User: The target is a bacterial DUF1684 domain-containing protein: MNSKMKQNLVLVADNDKLIKFRKEKDKHWKEDEQSPLTEEQKKTFKRLNYFLPNPDLRFELPLLTDIPDLGKQVVIKTTGGDEQVYKRAGKIRFKVDGKEIETIVFEDPEVEQFQYYLLFKDKTTGKETYENGRMLQIEKKGDKLVVDFNYCYNPYSSYNDNWDCPITPKENTLNVEINAGEKKFI

The starting nanobody, numbered sequentially along its chain, is: ELQLVESGGGLVQAGGSLTVSCAASGFAVSDYGMGWSRQAPGKERELVAAIFKAGGTYYADTVKGRFTISRDNAKNTLYLQMNSLKPEDTAMYYCAKIVVRMNIPSLYWGQGTQVTVSG

Co-folded model of the target and the binder:
Amino acid sequence: MNSKMKQNLVLVADNDKLIKFRKEKDKHWKEDEQSPLTEEQKKTFKRLNYFLPNPDLRFELPLLTDIPDLGKQVVIKTTGGDEQVYKRAGKIRFKVDGKEIETIVFEDPEVEQFQYYLLFKDKTTGKETYENGRMLQIEKKGDKLVVDFNYCYNPYSSYNDNWDCPITPKENTLNVEINAGEKKFI
Amino acid sequence: ELQLVESGGGLVQAGGSLTVSCAASGFAVSDYGMGWSRQAPGKERELVAAIFKAGGTYYADTVKGRFTISRDNAKNTLYLQMNSLKPEDTAMYYCAKIVVRMNIPSLYWGQGTQVTVSG
């Protein structure tokens, strides 16, 4: 099997994994007692809205730690008028549509599993996607970060008023369209 | 200055009842999800009951039908009514404000009140 055929098989397997994940999440949102949806919402819920899978928005990137405020606290306001504290873990750099994008990676000191996150807005925010921005959990793969925007998700506050979730600050706005992951909830 | 002060714990016989309460200050209990966690000796904390902002409730399977969570918004106070108590309910009980971080629930809690069930 030549390297181009292996690469195509990997891309197909990645899309299948993504579609399975999305179906399992829909089932959880509909059926699980711990779902973020209200009982009334569950009655009519069919599926979450997503962009089509976009393999160009999956990156394997080094975490860059050459920032002046490394490890410093950042205070992020929430939808319920409260505040949450995160730490600056570093930055990532990648290209979208020929533009170089740089953004801060956050560390959550209160959650031991999956310590690295993005909170981001982009040019779809308030149009196709939730007005307060979207979230992405970042996994490590060796010495690199897997930043796959196809798995970016809506905060629970996008579904109903039961939840108090962080609002992505304006300075975390990416000057491109991130056409991947979860779209507005209806 | 957020504060959660639990009270009402004590010693109770198996099969008995007890109400614990939590006075909150620095925020309104009506504006947030609130809950009760417990920690038995040698075990991790577990959320046993919650009441969400819109009034929905959650109960752990081990306490369903025996425990009832409620709040009094005028007194800014959270309650846990515990009936049909068992020795395995012995634990430190913590009032909790539910905070969701990156869609992962976490709890801010007070100093706790001890509930001991004998027999």

Model: The structures and binding effects described here are plausible, but are predictions rather than measurements.

User: What does K53G+V100A+I104M+S106Q in the nanobody do to target engagement?

Model: It probably weakens it, so the starting design stays. Originally, V100 touches target W163 and hydrogen-bonds through its backbone to Q84, while the other three residues only graze the target. The mutant cannot be placed reliably, leaving the cause unclear.

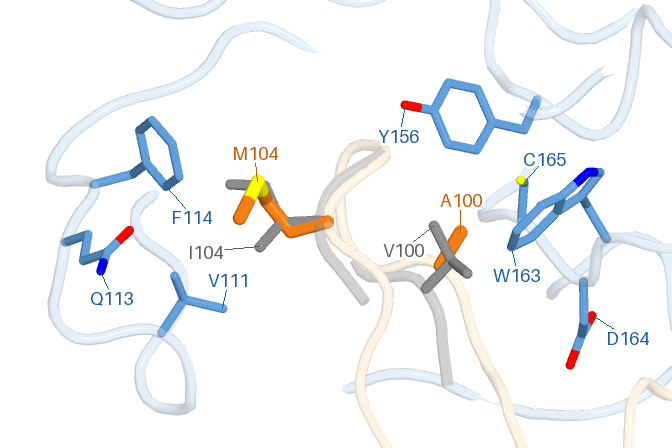
V100A+I104M near target V111, Y156 and W163, with old side chains gray, new ones orange and target residues blue. In every panel, a dashed line is a polar contact in that particular model; some don't hold up in repeat predictions, and the text doesn't count them.

User: Could G56D weaken the interaction?

Model: Unlikely; it should strengthen it. G56 has no stable contact, whereas D56 meets target T38 and hydrogen-bonds to N162, whose amide suits a carboxylate partner. Binder K53 also settles against N162. This becomes the best design so far.

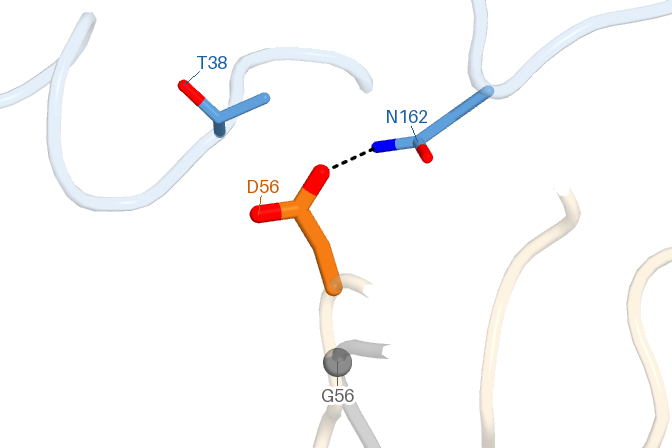
G56D beside target T38 and N162.

User: True or false: M102I would outperform the best design so far.

Model: False; it is predicted to bind far worse, so M102 stays. Methionine lies against target Y86, Y117, L119 and M135, with a backbone hydrogen bond to Y153. Isoleucine loses L119, perhaps because its branched chain reaches less far into this hydrophobic pocket. Binder Y108 also loses its hydrogen bond to target E110.

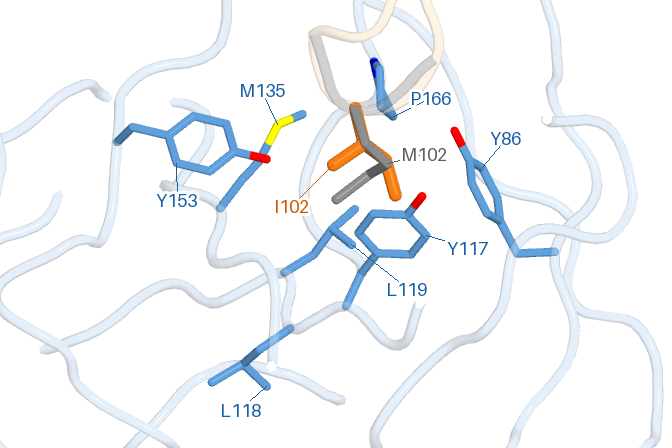
M102I among target Y86, Y117, L119 and M135.

User: Can F52Y+K53R+Y59F+Y108N be regarded as beneficial?

Model: Yes, predicted binding improves, and all four carry forward. R53 keeps lysine's contact with target N162, adds W163 and D164, and hydrogen-bonds to the D161 backbone. Binder Y52 retains target N162 and W163, position 59 makes no lasting contact, and binder N108 gives up the E110 bond. Binder R101 also gains packing against target D108. Arginine plausibly suits the acidic, aromatic loop, but its contribution is not isolated.

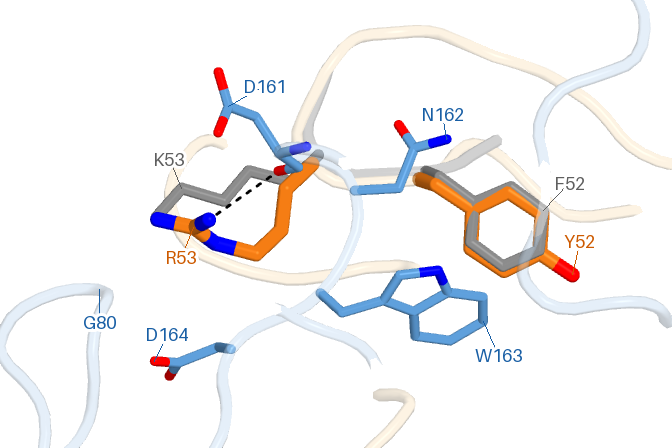
K53R+F52Y beside target D161, N162, W163 and D164.

User: Predict the consequence of R53H+D56S+M102W+N103I.

Model: Probably much weaker engagement, so it is dropped. The mutations replace two hydrogen-bonding partners of target D161 and N162, the pocket methionine, and N103, which bonds to the backbone of target N154 and Y156. No dependable binding arrangement emerges to show which loss matters most.

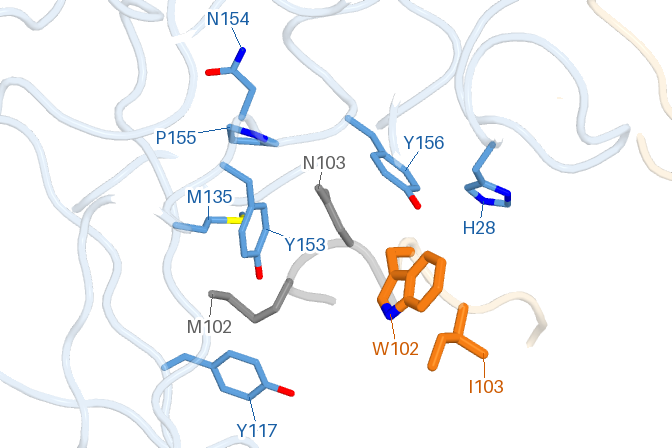
M102W+N103I laid onto the earlier design's pose, near target Y117, M135, N154 and Y156.

User: Might S106V weaken the interaction?

Model: Probably not; it should bind more strongly, making this the best design so far. S106 has no persistent contact, while valine brushes target E110 and V111, and binder V100 gains target Y156. Such light contacts explain the gain only partly.

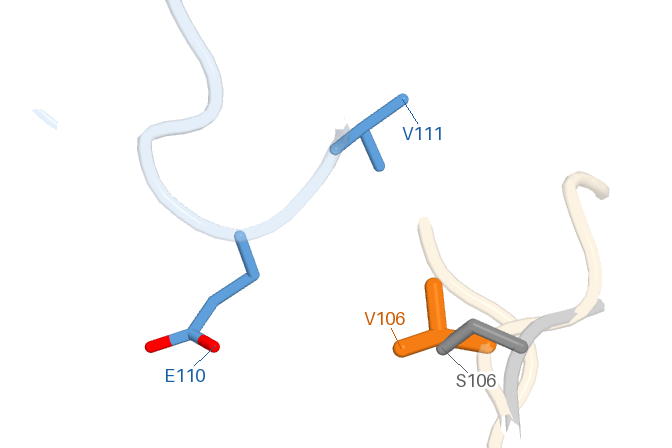
S106V beside target E110 and V111.

User: True or false: M102F would bind better than the best design so far.

Model: False; the two are expected to tie, and M102 stays. Phenylalanine keeps all of methionine's contacts and adds target D108, suggesting that the pocket also accommodates a nonpolar ring.

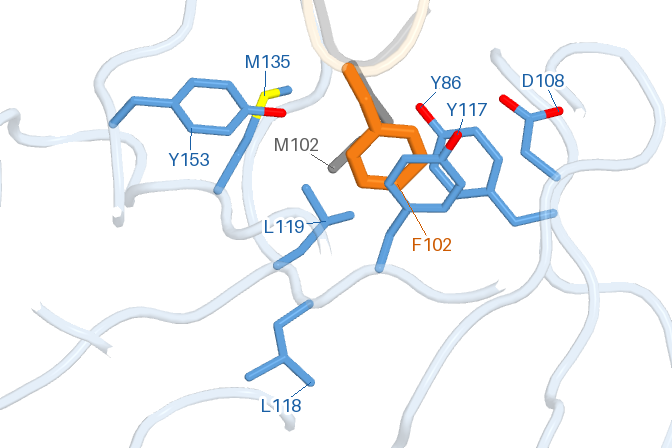
M102F among target Y86, D108, L119 and M135.

User: Is A54G+Y58N+V99S+R101E beneficial for engagement?

Model: No, it is predicted to be highly detrimental and is discarded. Beforehand, A54 contacts target D161 and N162, Y58 meets target E33 and Q34, V99 skims target Q84, and R101 forms a salt bridge with target D108. Glutamate could be repelled there, but the mutant's placement is uncertain and all four mutations may contribute.

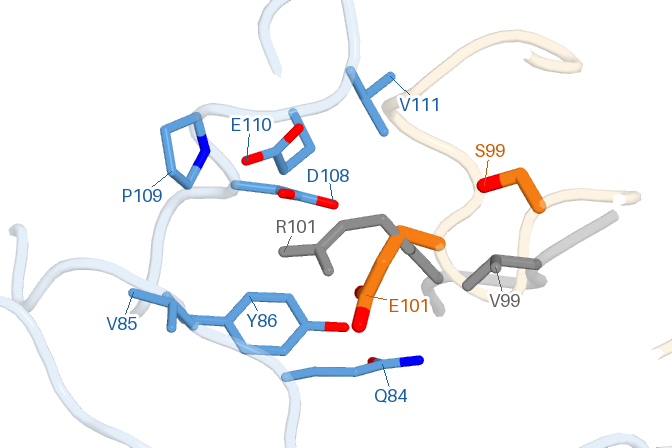
R101E+V99S laid onto the earlier design's pose, near target Q84, D108 and E110.

User: What follows from A54L+F59L+V99L+N103P?

Model: Probably far weaker engagement, and none is kept. F59 and V99 only graze the target, but A54 and N103 hydrogen-bond to it. Proline lacks both asparagine's side-chain amide and a backbone NH, a possible cause that remains unresolved without a reliable model of the complex.

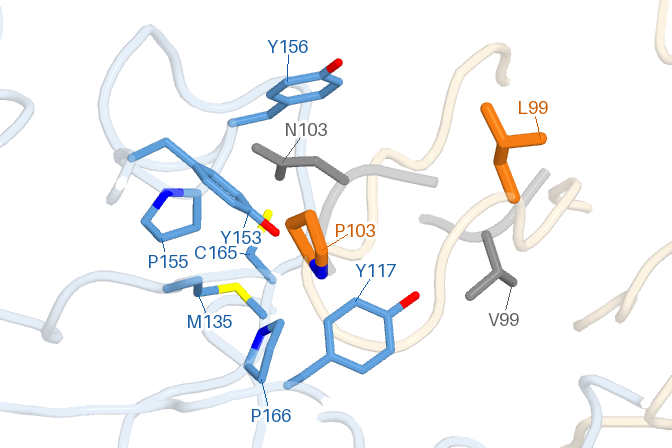
N103P+V99L near target Y153, P155 and Y156.

User: Could R53Y weaken the interaction?

Model: Yes, it likely weakens it greatly, so R53 stays. Tyrosine only skims target D161 and N162, losing arginine's hydrogen bond and its contacts with W163 and D164. Binder A54 also loses its bond to target N162, and binder D56 leaves target T38. This loop seems to prefer a flexible, positive side chain.

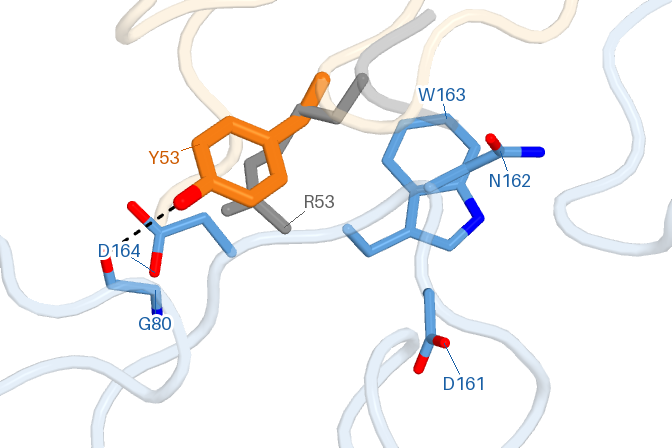
R53Y beside target D161, N162, W163 and D164.

User: True or false: M102Y would beat the best design so far.

Model: False; it should underperform badly and is set aside. Tyrosine keeps target Y86, Y117 and L119 but loses M135, while binder V100 loses target Y156. Since phenylalanine is tolerated, the extra hydroxyl probably fits the pocket poorly.

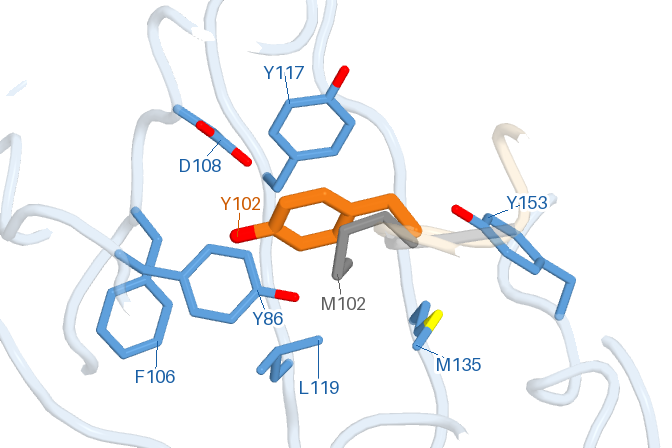
M102Y among target Y86, Y117, L119 and M135.

User: Can Y32S be considered helpful?

Model: No, it is predicted to be inconsequential, and Y32 stays. Serine loses tyrosine's packing and hydrogen bond with target D82, and contacts with target T38 and E33 lapse elsewhere. Binder K97 gains a salt bridge to D82, which may compensate.

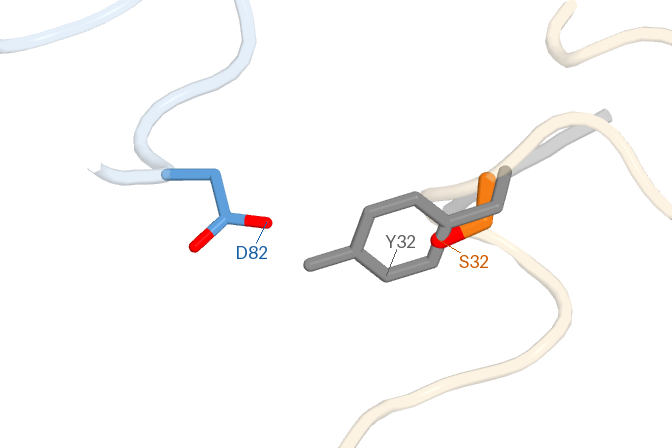
Y32S beside target D82.

User: Predict the effect of N103L on engagement.

Model: Probably much weaker engagement, so N103 remains. Asparagine rests against target Y153, P155 and Y156 and hydrogen-bonds to the N154 and Y156 backbone. Leucine, similar in size but nonpolar, touches Y117 and Y153 without those bonds. Binder V100 gains target C165 and binder P105 gains target Y156, but this packing apparently cannot replace the amide.

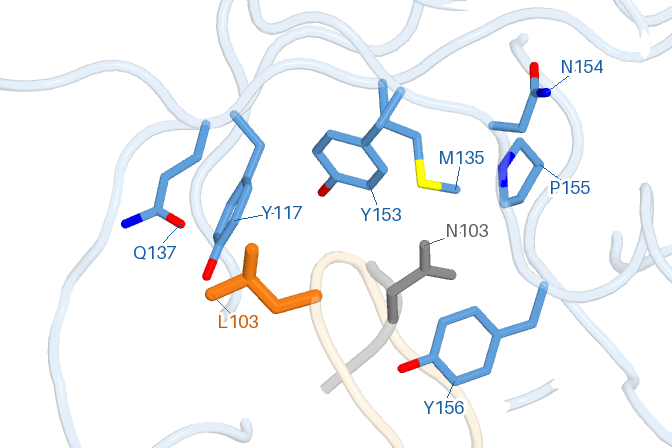
N103L near target Y117, Y153, N154 and Y156.

User: Could F59N+V99T+R101M+N103I loosen the interaction?

Model: Yes, it likely weakens it severely and is not adopted. F59 and V99 make only glancing contacts, but methionine cannot form R101's salt bridge to target D108, and isoleucine lacks N103's amide. Either loss could matter, though the mutant gives no trustworthy pose to check.

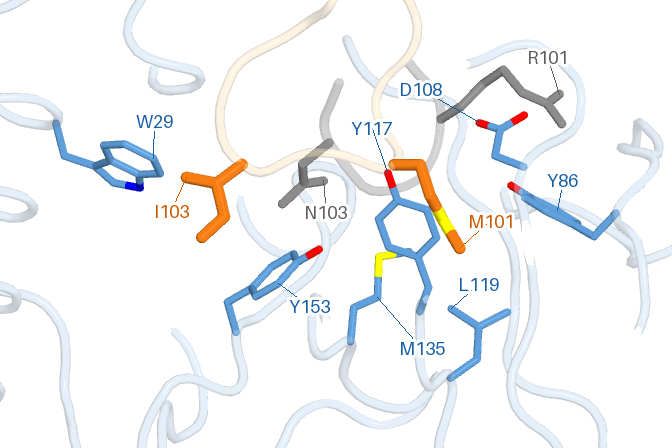
R101M+N103I near target Y86, D108 and Y153.

User: True or false: M102V would outperform the best design so far.

Model: False; weaker binding is expected, so methionine stays. Like isoleucine, valine keeps target Y86, Y117, M135 and the Y153 bond but misses L119, again suggesting insufficient reach. The contacts do not explain why valine suffers less.

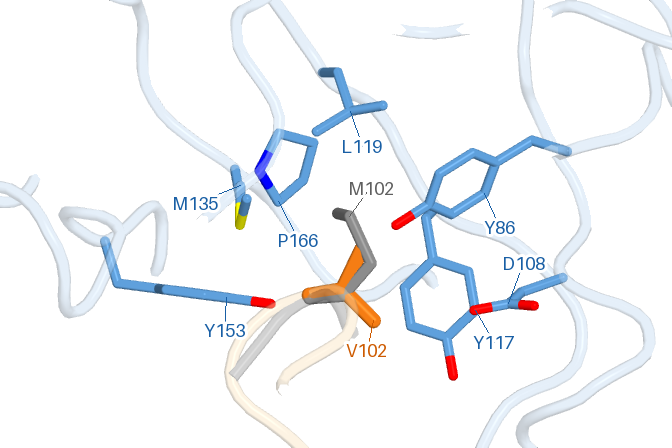
M102V among target Y86, Y117, L119 and M135.

User: Does A54H+D56T+Y58N+V100A benefit engagement?

Model: No, it is predicted to be very harmful and is left behind. The original residues all touch the target: A54 and D56 at N162, Y58 at E33 and Q34, and V100 at Y156 and W163. Alanine offers less surface to those rings, but with no credible pose the blame cannot be divided.

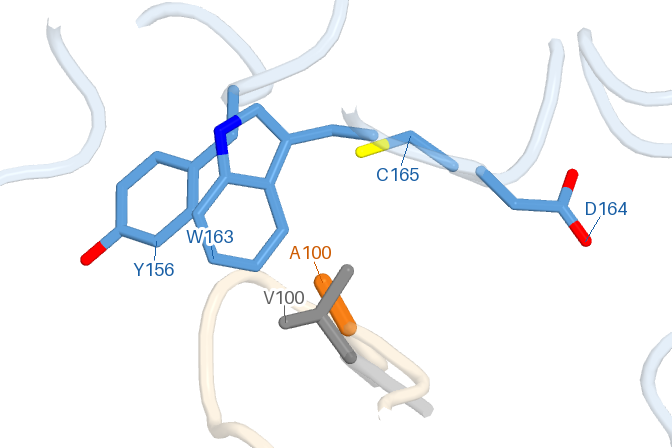
V100A beside target Y156 and W163.

User: What is the consequence of F59Y?

Model: Probably no change in engagement, so F59 stays. Either ring just brushes target E33, although binder R53 loses target W163 in the mutant. This reversal suggests that Y59F contributes little to the earlier combined gain.

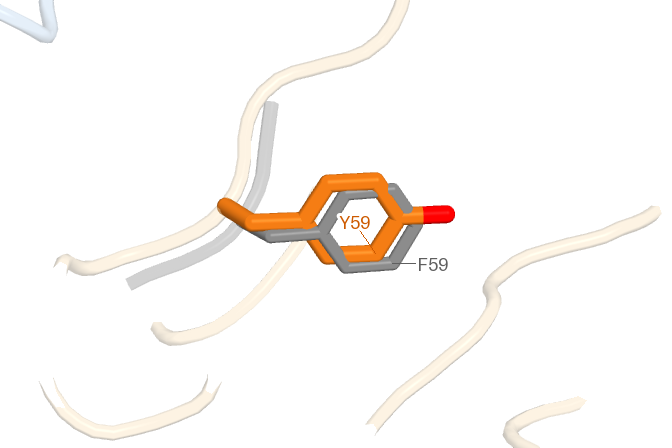
F59Y, with no target residue close enough to be drawn.

User: Which design is best overall?

Model: The one carrying F52Y+K53R+G56D+Y59F+S106V+Y108N, which has a confidently modelled interface and is predicted to bind far better than the start: ELQLVESGGGLVQAGGSLTVSCAASGFAVSDYGMGWSRQAPGKERELVAAIYRAGDTYFADTVKGRFTISRDNAKNTLYLQMNSLKPEDTAMYYCAKIVVRMNIPVLNWGQGTQVTVSG

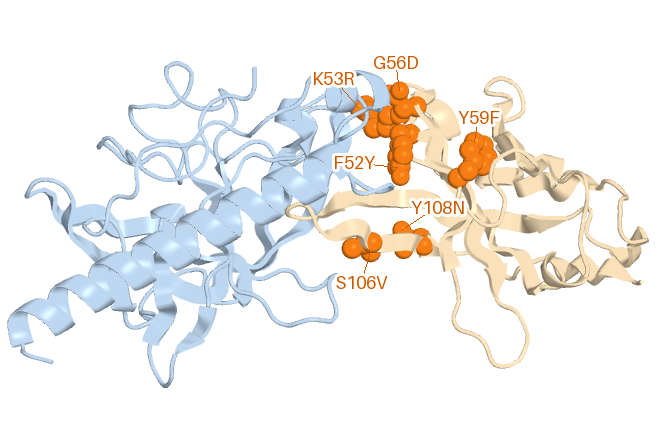
The final complex, target pale blue and binder pale orange, with side chains that differ from the start as orange spheres.

User: What does this target want from a binder?

Model: The predictions favor a CDR3 with methionine or phenylalanine at 102, reaching both target L119 and M135, and asparagine at 103, bonding to the target backbone. Alongside them, binder V100 meets aromatic rings and R101 pairs with target D108, though neither is varied alone. Valine is preferred to serine at 106.

In CDR2, they favor arginine at 53 and aspartate at 56, hydrogen-bonding to target D161 and N162, with an aromatic residue at 52 against target W163. Binder positions 32 and 59 look more forgiving.

They argue against short branched side chains or tyrosine at 102, leucine at 103 and tyrosine at 53. Every combination that removes R101's positive charge also fares poorly.